Mutating a nanobody against ComFB

The target was competence protein ComFB from Bacillota, possibly just one domain of it: MVVNYMEEIVENYLNNVLKTDKTYADTCKCSSCMDDMMAKALNNLKPYYITTKKGEIFAEYSSLETQHQAEVITEVIKAIEFVTKNKKHQ

The starting nanobody (VHH), numbered sequentially rather than by an antibody scheme: QVQLVETGGGLVQAGGSLRLSCVASGGLSSVVLAGWFRQAPGKERDFVAGIDIRGGFTYYQDSVKGRFTISRDNAKNTVYLQMNSLKPEDTAVYYCKALDNVDPERGRYDDVWGRGTLVTVSS

Predicted structure:
Amino acid sequence: MVVNYMEEIVENYLNNVLKTDKTYADTCKCSSCMDDMMAKALNNLKPYYITTKKGEIFAEYSSLETQHQAEVITEVIKAIEFVTKNKKHQ
Amino acid sequence: QVQLVETGGGLVQAGGSLRLSCVASGGLSSVVLAGWFRQAPGKERDFVAGIDIRGGFTYYQDSVKGRFTISRDNAKNTVYLQMNSLKPEDTAVYYCKALDNVDPERGRYDDVWGRGTLVTVSS
């Protein structure tokens, strides 16, 4: 099965930033805003397609997440700010 | 415009400590993220540590977790990297980087780099 591993990484960092960074405590976290943040971040990151079998991705998953940490966090922060500035509700 | 100047590099023996400073002329008020990268001879520039300037959230490369600490002093417009328990493999030119939000209305960002400061860890 082919999956874009970057989706897992971005989702994990987006959730962690929104939960722990006080700058974004009031950021809207509804499903539409979360989908918009995910899409914005992923469109600015190269996809990393991998082939998987159940259980084989855990070690590679950990290593790849570390390798991309700085660039993913950068695009996650940009995405939060973009969606917050351009949100259509409230 | 933000400009970055690193200081604090030098020669240190393994197990020793150094503190790097990165002074942002023009200030940190428009800077969203700052961080440290390093480049050993013949290698690509690698991430070391980062900080969200406003919220103070920090993140680290696995090989430096527990040994290095990134911090900032917004009153001094300075980002720090405290490096403890240094190893010869930490030898590199260390660069400060800032993500500067240069056009908040359009969401435009510049990556700003310092010139680097050499850290040499001898055995």

All the structures and outcomes here are model predictions, and none has been tested experimentally.

Taken on its own, R54Y was predicted to disfavor binding heavily. In the starting design, Arg54 in the binder's CDR2 formed a salt bridge with Glu81 on a target helix. With tyrosine there, no reliable binding mode emerged. A neutral aromatic ring cannot replace that charge pairing, which may explain the loss.

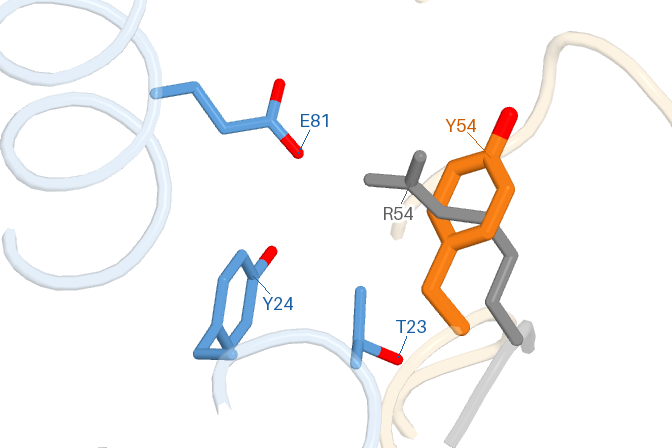
R54Y laid onto the earlier pose near target Thr23, Tyr24 and Glu81, with the old side chain gray, the new one orange and target residues blue. Here and below, any dashes link polar atoms that lie close in one sampled model; some don't hold up in repeat predictions, and the text doesn't count them.

In the F57Q plus Y109D mutant, the binder's predicted hold was far weaker than at the start. Phe57 in CDR2 had rested against the target's Asp21, while Tyr109 in CDR3 lay along Lys78 and hydrogen bonded to Glu81. The mutant could not be placed with confidence. It lost both rings, and Asp109 might repel Glu81, but the two effects could not be separated.

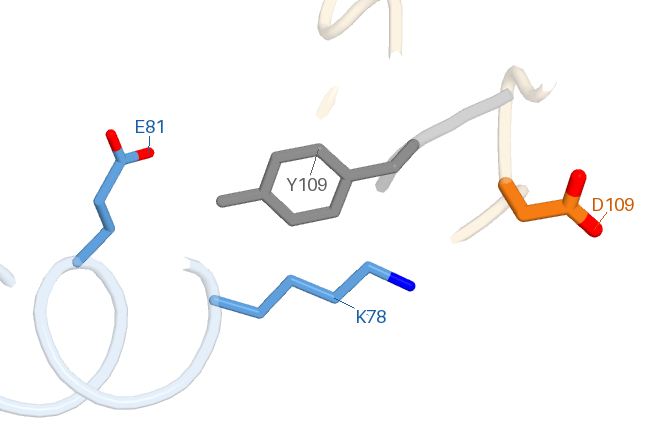
Y109D laid onto the earlier pose, with target Lys78 and Glu81.

The calculations indicated that L99S disfavored complex formation. Leu99 in CDR3 had packed against the target's Thr74 and Lys78, whereas the small, polar serine only grazed Lys78. New contacts appeared, including a salt bridge from binder Asp111 to Lys78, but hydrogen bonds to the target's Thr66, Glu81 and Lys85 disappeared. Leucine's nonpolar bulk probably helped seat the loop.

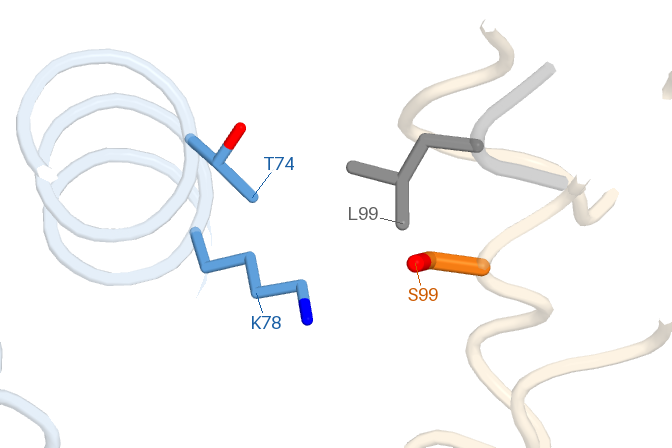
L99S with target Thr74 and Lys78.

By itself, L99I also appeared to disfavor binding in the model, and it left the binder's position uncertain. Isoleucine is as large and greasy as leucine but branches closer to the backbone. I would infer that the fit against the target's Thr74 and Lys78 depended on shape as well as hydrophobicity.

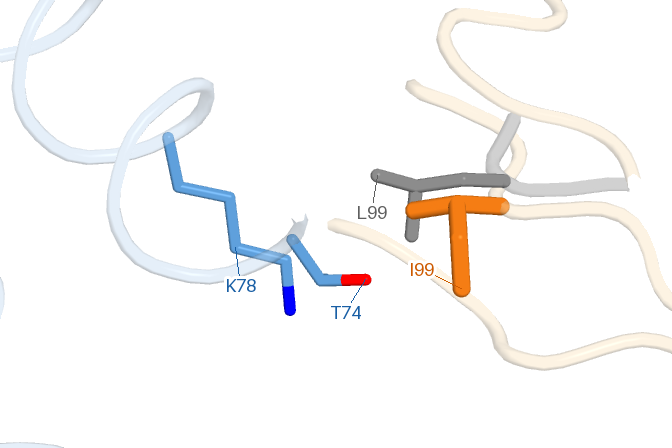
L99I with target Thr74 and Lys78.

With L33R, the modelled grip on the target was much weaker. Leu33 in CDR1 had sat against Thr74 and Ile77 on the target helix, and the arginine mutant found no convincing placement. That largely nonpolar patch would likely be a costly place to bury a long, charged side chain.

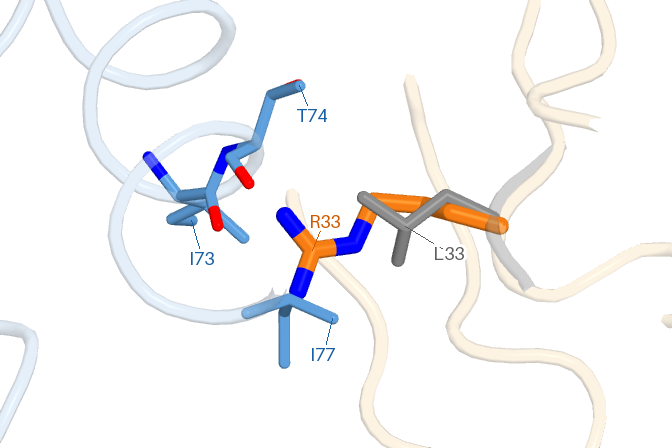
L33R laid onto the earlier pose, with target Ile73, Thr74 and Ile77.

Calculations on L33V with G55D indicated that the pair strongly disfavored the complex, and they gave no dependable pose. Valine shortened the side chain that had reached the target's Thr74 and Ile77. Aspartate replaced Gly55 in CDR2, whose backbone had hydrogen bonded to target Thr23, and may have strained or crowded the loop. Either mutation could have been responsible.

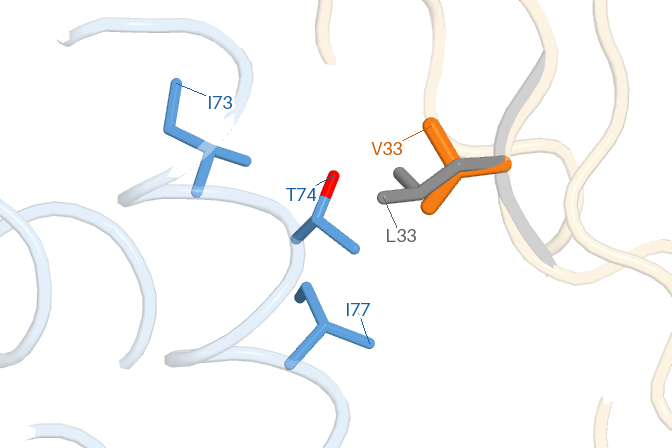
L33V laid onto the earlier pose, with target Ile73, Thr74 and Ile77.

Taken alone, F57M was predicted to favor binding, and this mutant became the running best. Where phenylalanine had met only Asp21, methionine lay against the target's Asn16, Val17, Thr20 and Asp21. Its flexible chain presumably followed the end of that helix better than the rigid ring had.

The binder's framework contacts shifted too. Phe37 reached the target's Ala70, while Phe47 and a backbone hydrogen bond from Tyr60 engaged Gln69. Meanwhile, Tyr59 left Gln69 and Asp62 left Thr66.

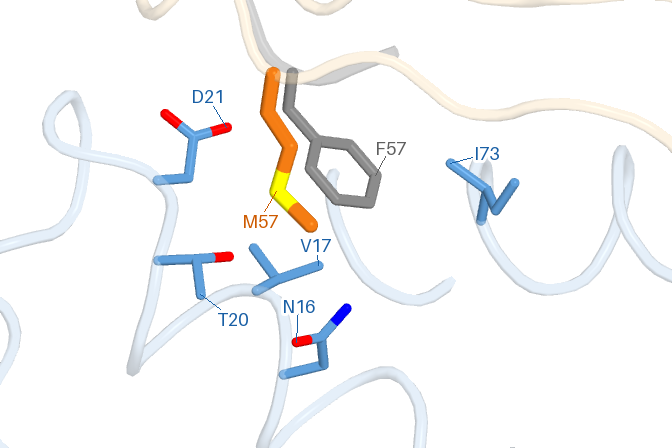
F57M with target Asn16, Val17, Thr20, Asp21 and Ile73.

In the M57Y plus E105R mutant, the computed hold was far weaker than in the running best. Tyr57 traded methionine's broad packing for a hydrogen bond to target Asn16, and binder Tyr60 lost its bond to Gln69. In CDR3, Glu105 had only brushed the target's Lys85, and arginine found no lasting partner. Reversing the charge near a lysine may have hurt, though this pair alone could not show that.

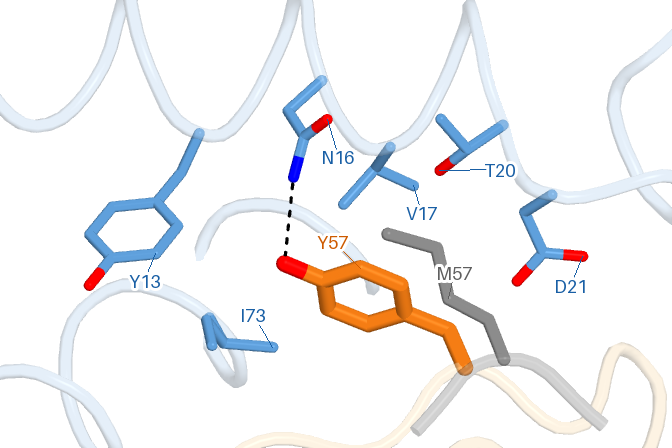
M57Y with target residues including Asn16, Val17, Thr20 and Asp21.

The calculations indicated that L33W with D52N greatly disfavored complex formation. In the running best, Leu33 contacted the target's Ile73, Thr74 and Ile77, but tryptophan kept only Ile77. In CDR2, Asp52 had sat near the like-charged target Asp21, and neutral asparagine instead hydrogen bonded to Asp21 and Tyr24. That looked attractive locally, yet binder Met57 lost Asn16 and Val17. The bulky tryptophan may have shifted the interface, although neither mutation was tried alone.

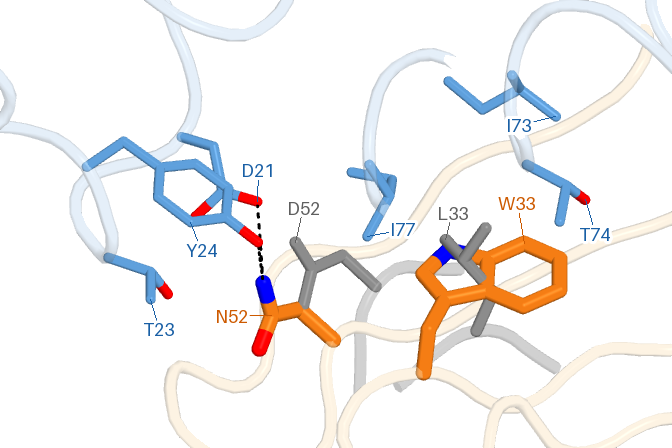
L33W and D52N with target Asp21, Thr23, Tyr24, Ile73, Thr74 and Ile77.

Taken together, L33N and D52N were predicted to disfavor binding severely, and no trustworthy arrangement of the complex emerged. A polar amide at binder position 33 would be a poor partner for the target's Ile73 and Ile77. Every mutant lacking Leu33 had fared badly, which suggested a need for leucine, though this one shared D52N with the previous mutant.

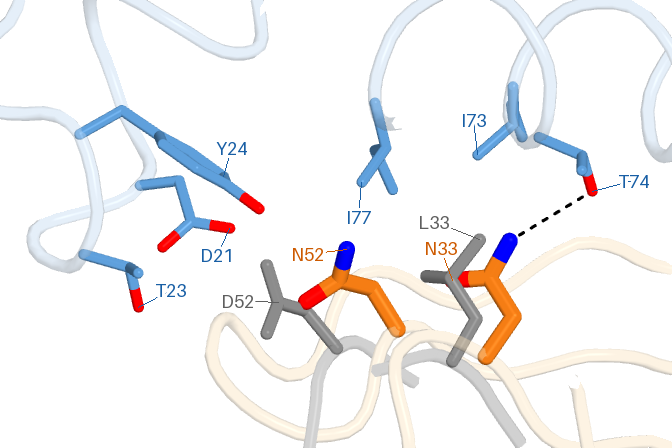
L33N and D52N with target residues including Asp21, Tyr24, Ile73 and Ile77.

In the V32A plus N101R mutant, the predicted hold was stronger, so both mutations joined F57M in the running best. Val32 in CDR1 had packed against the target's Glu81, whereas alanine only skimmed Glu81 and Ile77. In CDR3, Asn101 had hardly reached Glu81, but arginine formed a salt bridge with it.

Binder Asp52 also gained a hydrogen bond to Thr23, and Pro104 and Glu105 settled against Lys85, while Leu33 lost Thr74. The smaller alanine may have made room for arginine to reach the acid, but the credit belonged to the pair.

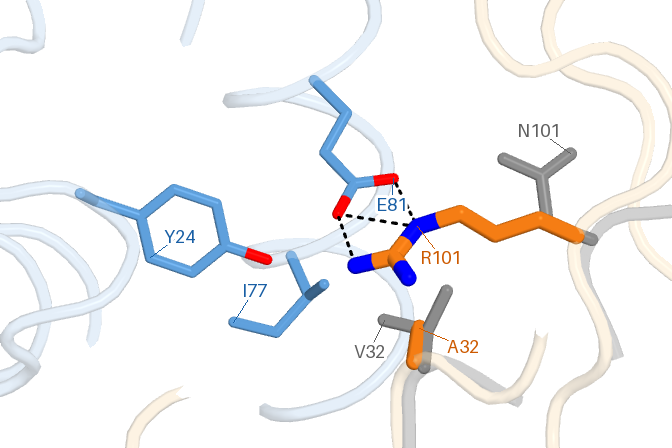
V32A and N101R with target Tyr24, Ile77 and Glu81.

According to the calculations, A32W with G55R strongly disfavored the complex. The binder moved to a different pose, with Trp32 against the target's Tyr5, Glu8, Ile57 and Tyr61. Arg55, in place of the glycine that had bonded to Thr23, formed salt bridges with Glu8 and Glu11 and a hydrogen bond to the Glu7 backbone. The larger side chains probably did not fit the original site, and their new contacts did not compensate.

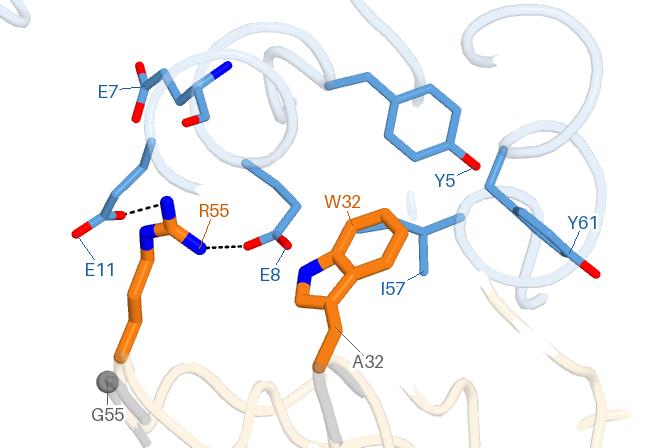
A32W and G55R, with the old binder laid onto the new pose near target Tyr5, Glu7, Glu8, Glu11, Ile57 and Tyr61.

On its own, A32Y was also predicted to disfavor binding heavily, with no clear docking position. Alanine had only lightly touched the target's Ile77 and Glu81, but light contact need not mean spare room. Since valine had been tolerated and both aromatic mutants fared badly, binder position 32 probably had space only for something small.

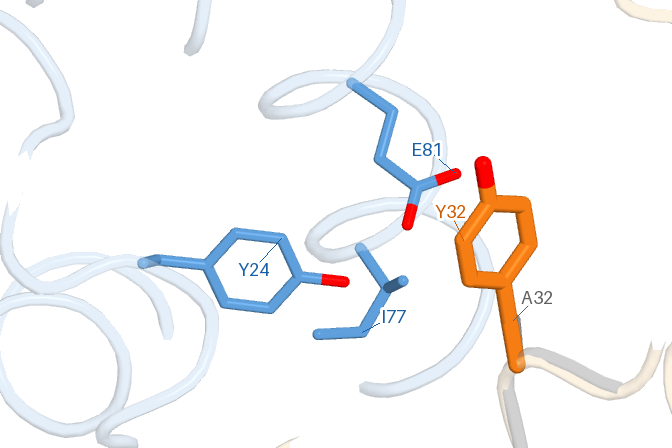
A32Y laid onto the earlier pose, with target Tyr24, Ile77 and Glu81.

With L99I and P104D, the binder's modelled hold was weaker. Ile99 kept the target's Thr74 but lost Lys78. Asp104 preserved proline's packing against Lys85 and added a salt bridge to it, but also brought negative charge near Glu81. Binder Asp52 lost its bond to Thr23. Because L99I had already been unfavorable alone in the starting design, the aspartate's own effect remained unclear.

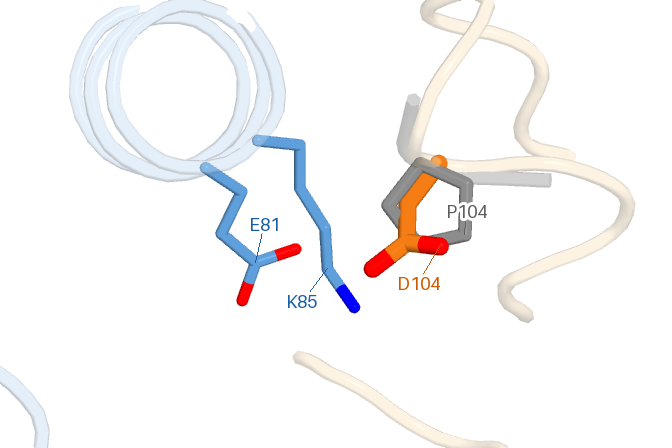
P104D with target Glu81 and Lys85.

The calculations indicated that L99N with P104K sharply disfavored complex formation, leaving the pose unresolved. Asparagine put a polar group where leucine had covered the target's Thr74 and Lys78. Lysine removed proline's constraint on CDR3 and added positive charge where the loop had met target Lys85. Both were plausible liabilities.

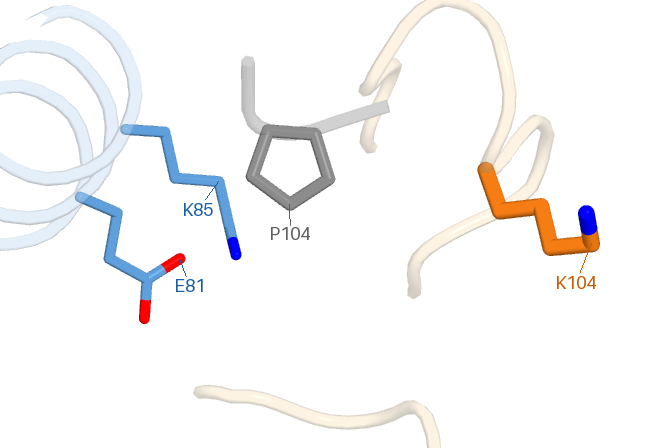
P104K laid onto the earlier pose, with target Glu81 and Lys85.

Taken on its own, M57Y appeared binding-neutral in the predictions, so the running best kept methionine. This time tyrosine hydrogen bonded to the target's Asn16 while retaining the packing on Val17, Thr20 and Asp21. Elsewhere, binder contacts with Thr66 and Thr74 were gained as others with Gln69, Ala70 and Ile73 were lost. This cast suspicion on E105R in the earlier pair, although that mutant also lacked V32A and N101R.

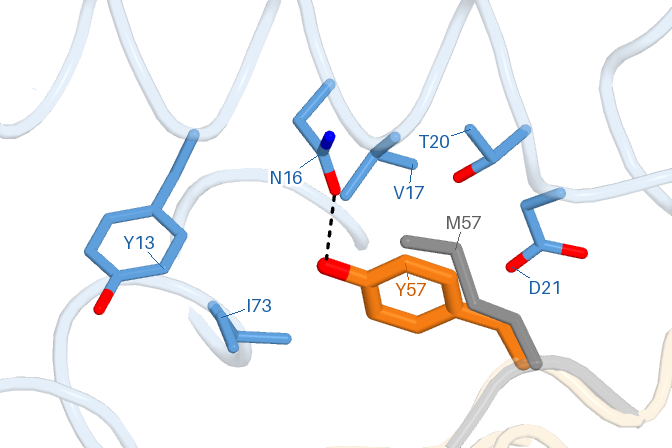
M57Y with target residues including Asn16, Val17, Thr20 and Asp21.

In the D52P mutant, the computed grip was weaker. Despite the like charges, Asp52 had packed against the target's Asp21 and hydrogen bonded to Thr23. Proline scarcely reached Asp21, and its CDR2 neighbors suffered too, with Arg54 and Gly55 losing Thr23 and Met57 losing Val17. Proline probably reshaped the loop at a cost greater than any relief from repulsion.

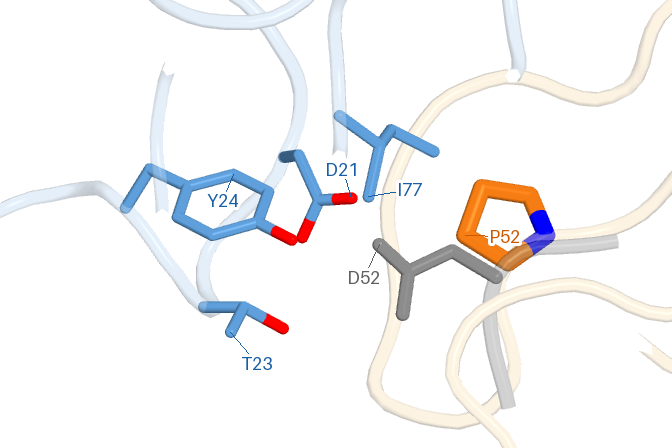
D52P with target Asp21, Thr23, Tyr24 and Ile77.

Calculations indicated that D52K with R106L disfavored the complex. Lys52 formed a salt bridge with the target's Asp21, kept the Thr23 hydrogen bond and reached Tyr24 and Ile77. However, binder Gly55 lost its bond to Thr23, and Met57 lost Asn16 and Val17. In CDR3, leucine at 106 just grazed target Phe82, as arginine had. The long lysine may have displaced CDR2, though a cost from R106L could not be excluded.

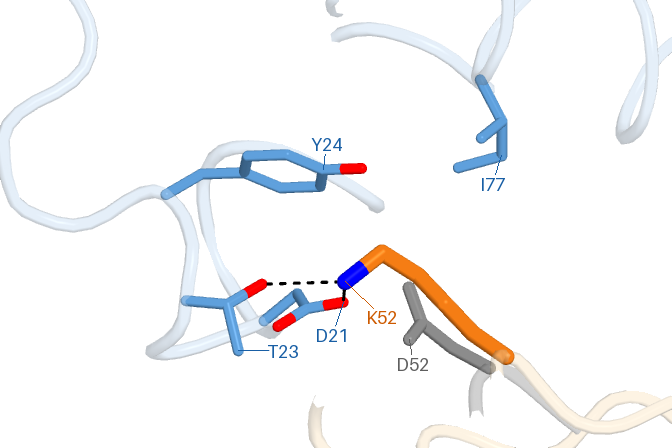
D52K with target Asp21, Thr23, Tyr24 and Ile77.

In combination, D52Y and Y59M were predicted to disfavor binding greatly. Tyr52 lay against the target's Asp21, Thr23, Tyr24 and Ile77 and hydrogen bonded to Tyr24, while Met59 in CDR2 kept tyrosine's contact with Ile73. Binder Tyr60 lost its bond to Gln69, and Pro104 left Lys85. These contacts did not readily explain so large a drop.

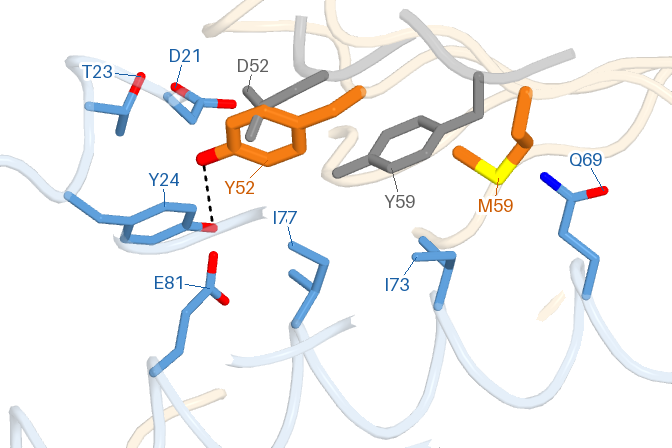
D52Y and Y59M with target residues including Asp21, Thr23, Tyr24, Ile73 and Ile77.

The best design overall carried V32A, F57M and N101R. It was predicted to bind far better than the start, with a confidently modelled interface.

Its sequence was: QVQLVETGGGLVQAGGSLRLSCVASGGLSSVALAGWFRQAPGKERDFVAGIDIRGGMTYYQDSVKGRFTISRDNAKNTVYLQMNSLKPEDTAVYYCKALDRVDPERGRYDDVWGRGTLVTVSS

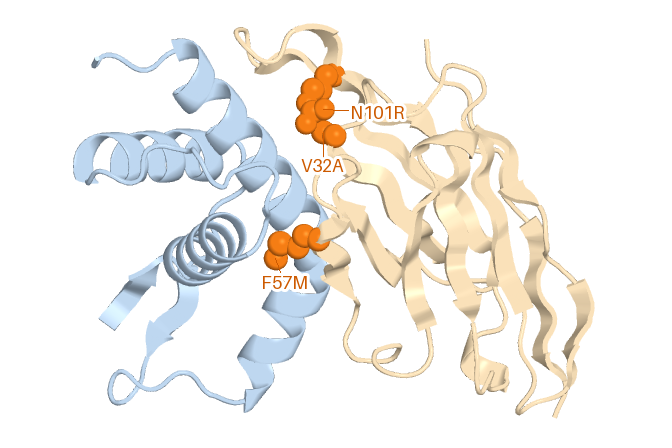
The final complex, with the target pale blue, the binder pale orange and the side chains that differ from the start as orange spheres.

Along the target helix running through Gln69 to Lys85, the predictions favored well-fitted nonpolar side chains. Binder Leu33 covered Ile73 and Ile77, and Leu99 covered Thr74 and Lys78, with even isoleucine a poor substitute at 99. The binder's Phe37, Phe47, Tyr59 and Tyr60 backbone extended this surface around Gln69, Ala70 and Ile73. At Glu81, the favored arrangement was Arg101 together with a small residue at 32, supported by Tyr109, while binder Pro104 and Glu105 met Lys85.

Around the target's Asn16 to Thr23, the predictions favored methionine at binder position 57, with tyrosine about equal in the final background. They also favored keeping Asp52, Arg54 and Gly55, all of which ended up contacting Thr23. The things to avoid were aromatics at 32, tyrosine at 54, polar or charged replacements for either leucine, and proline at 52. Larger residues at 52 made more local contacts, but the mutants carrying them lost contacts elsewhere and were predicted to bind less well.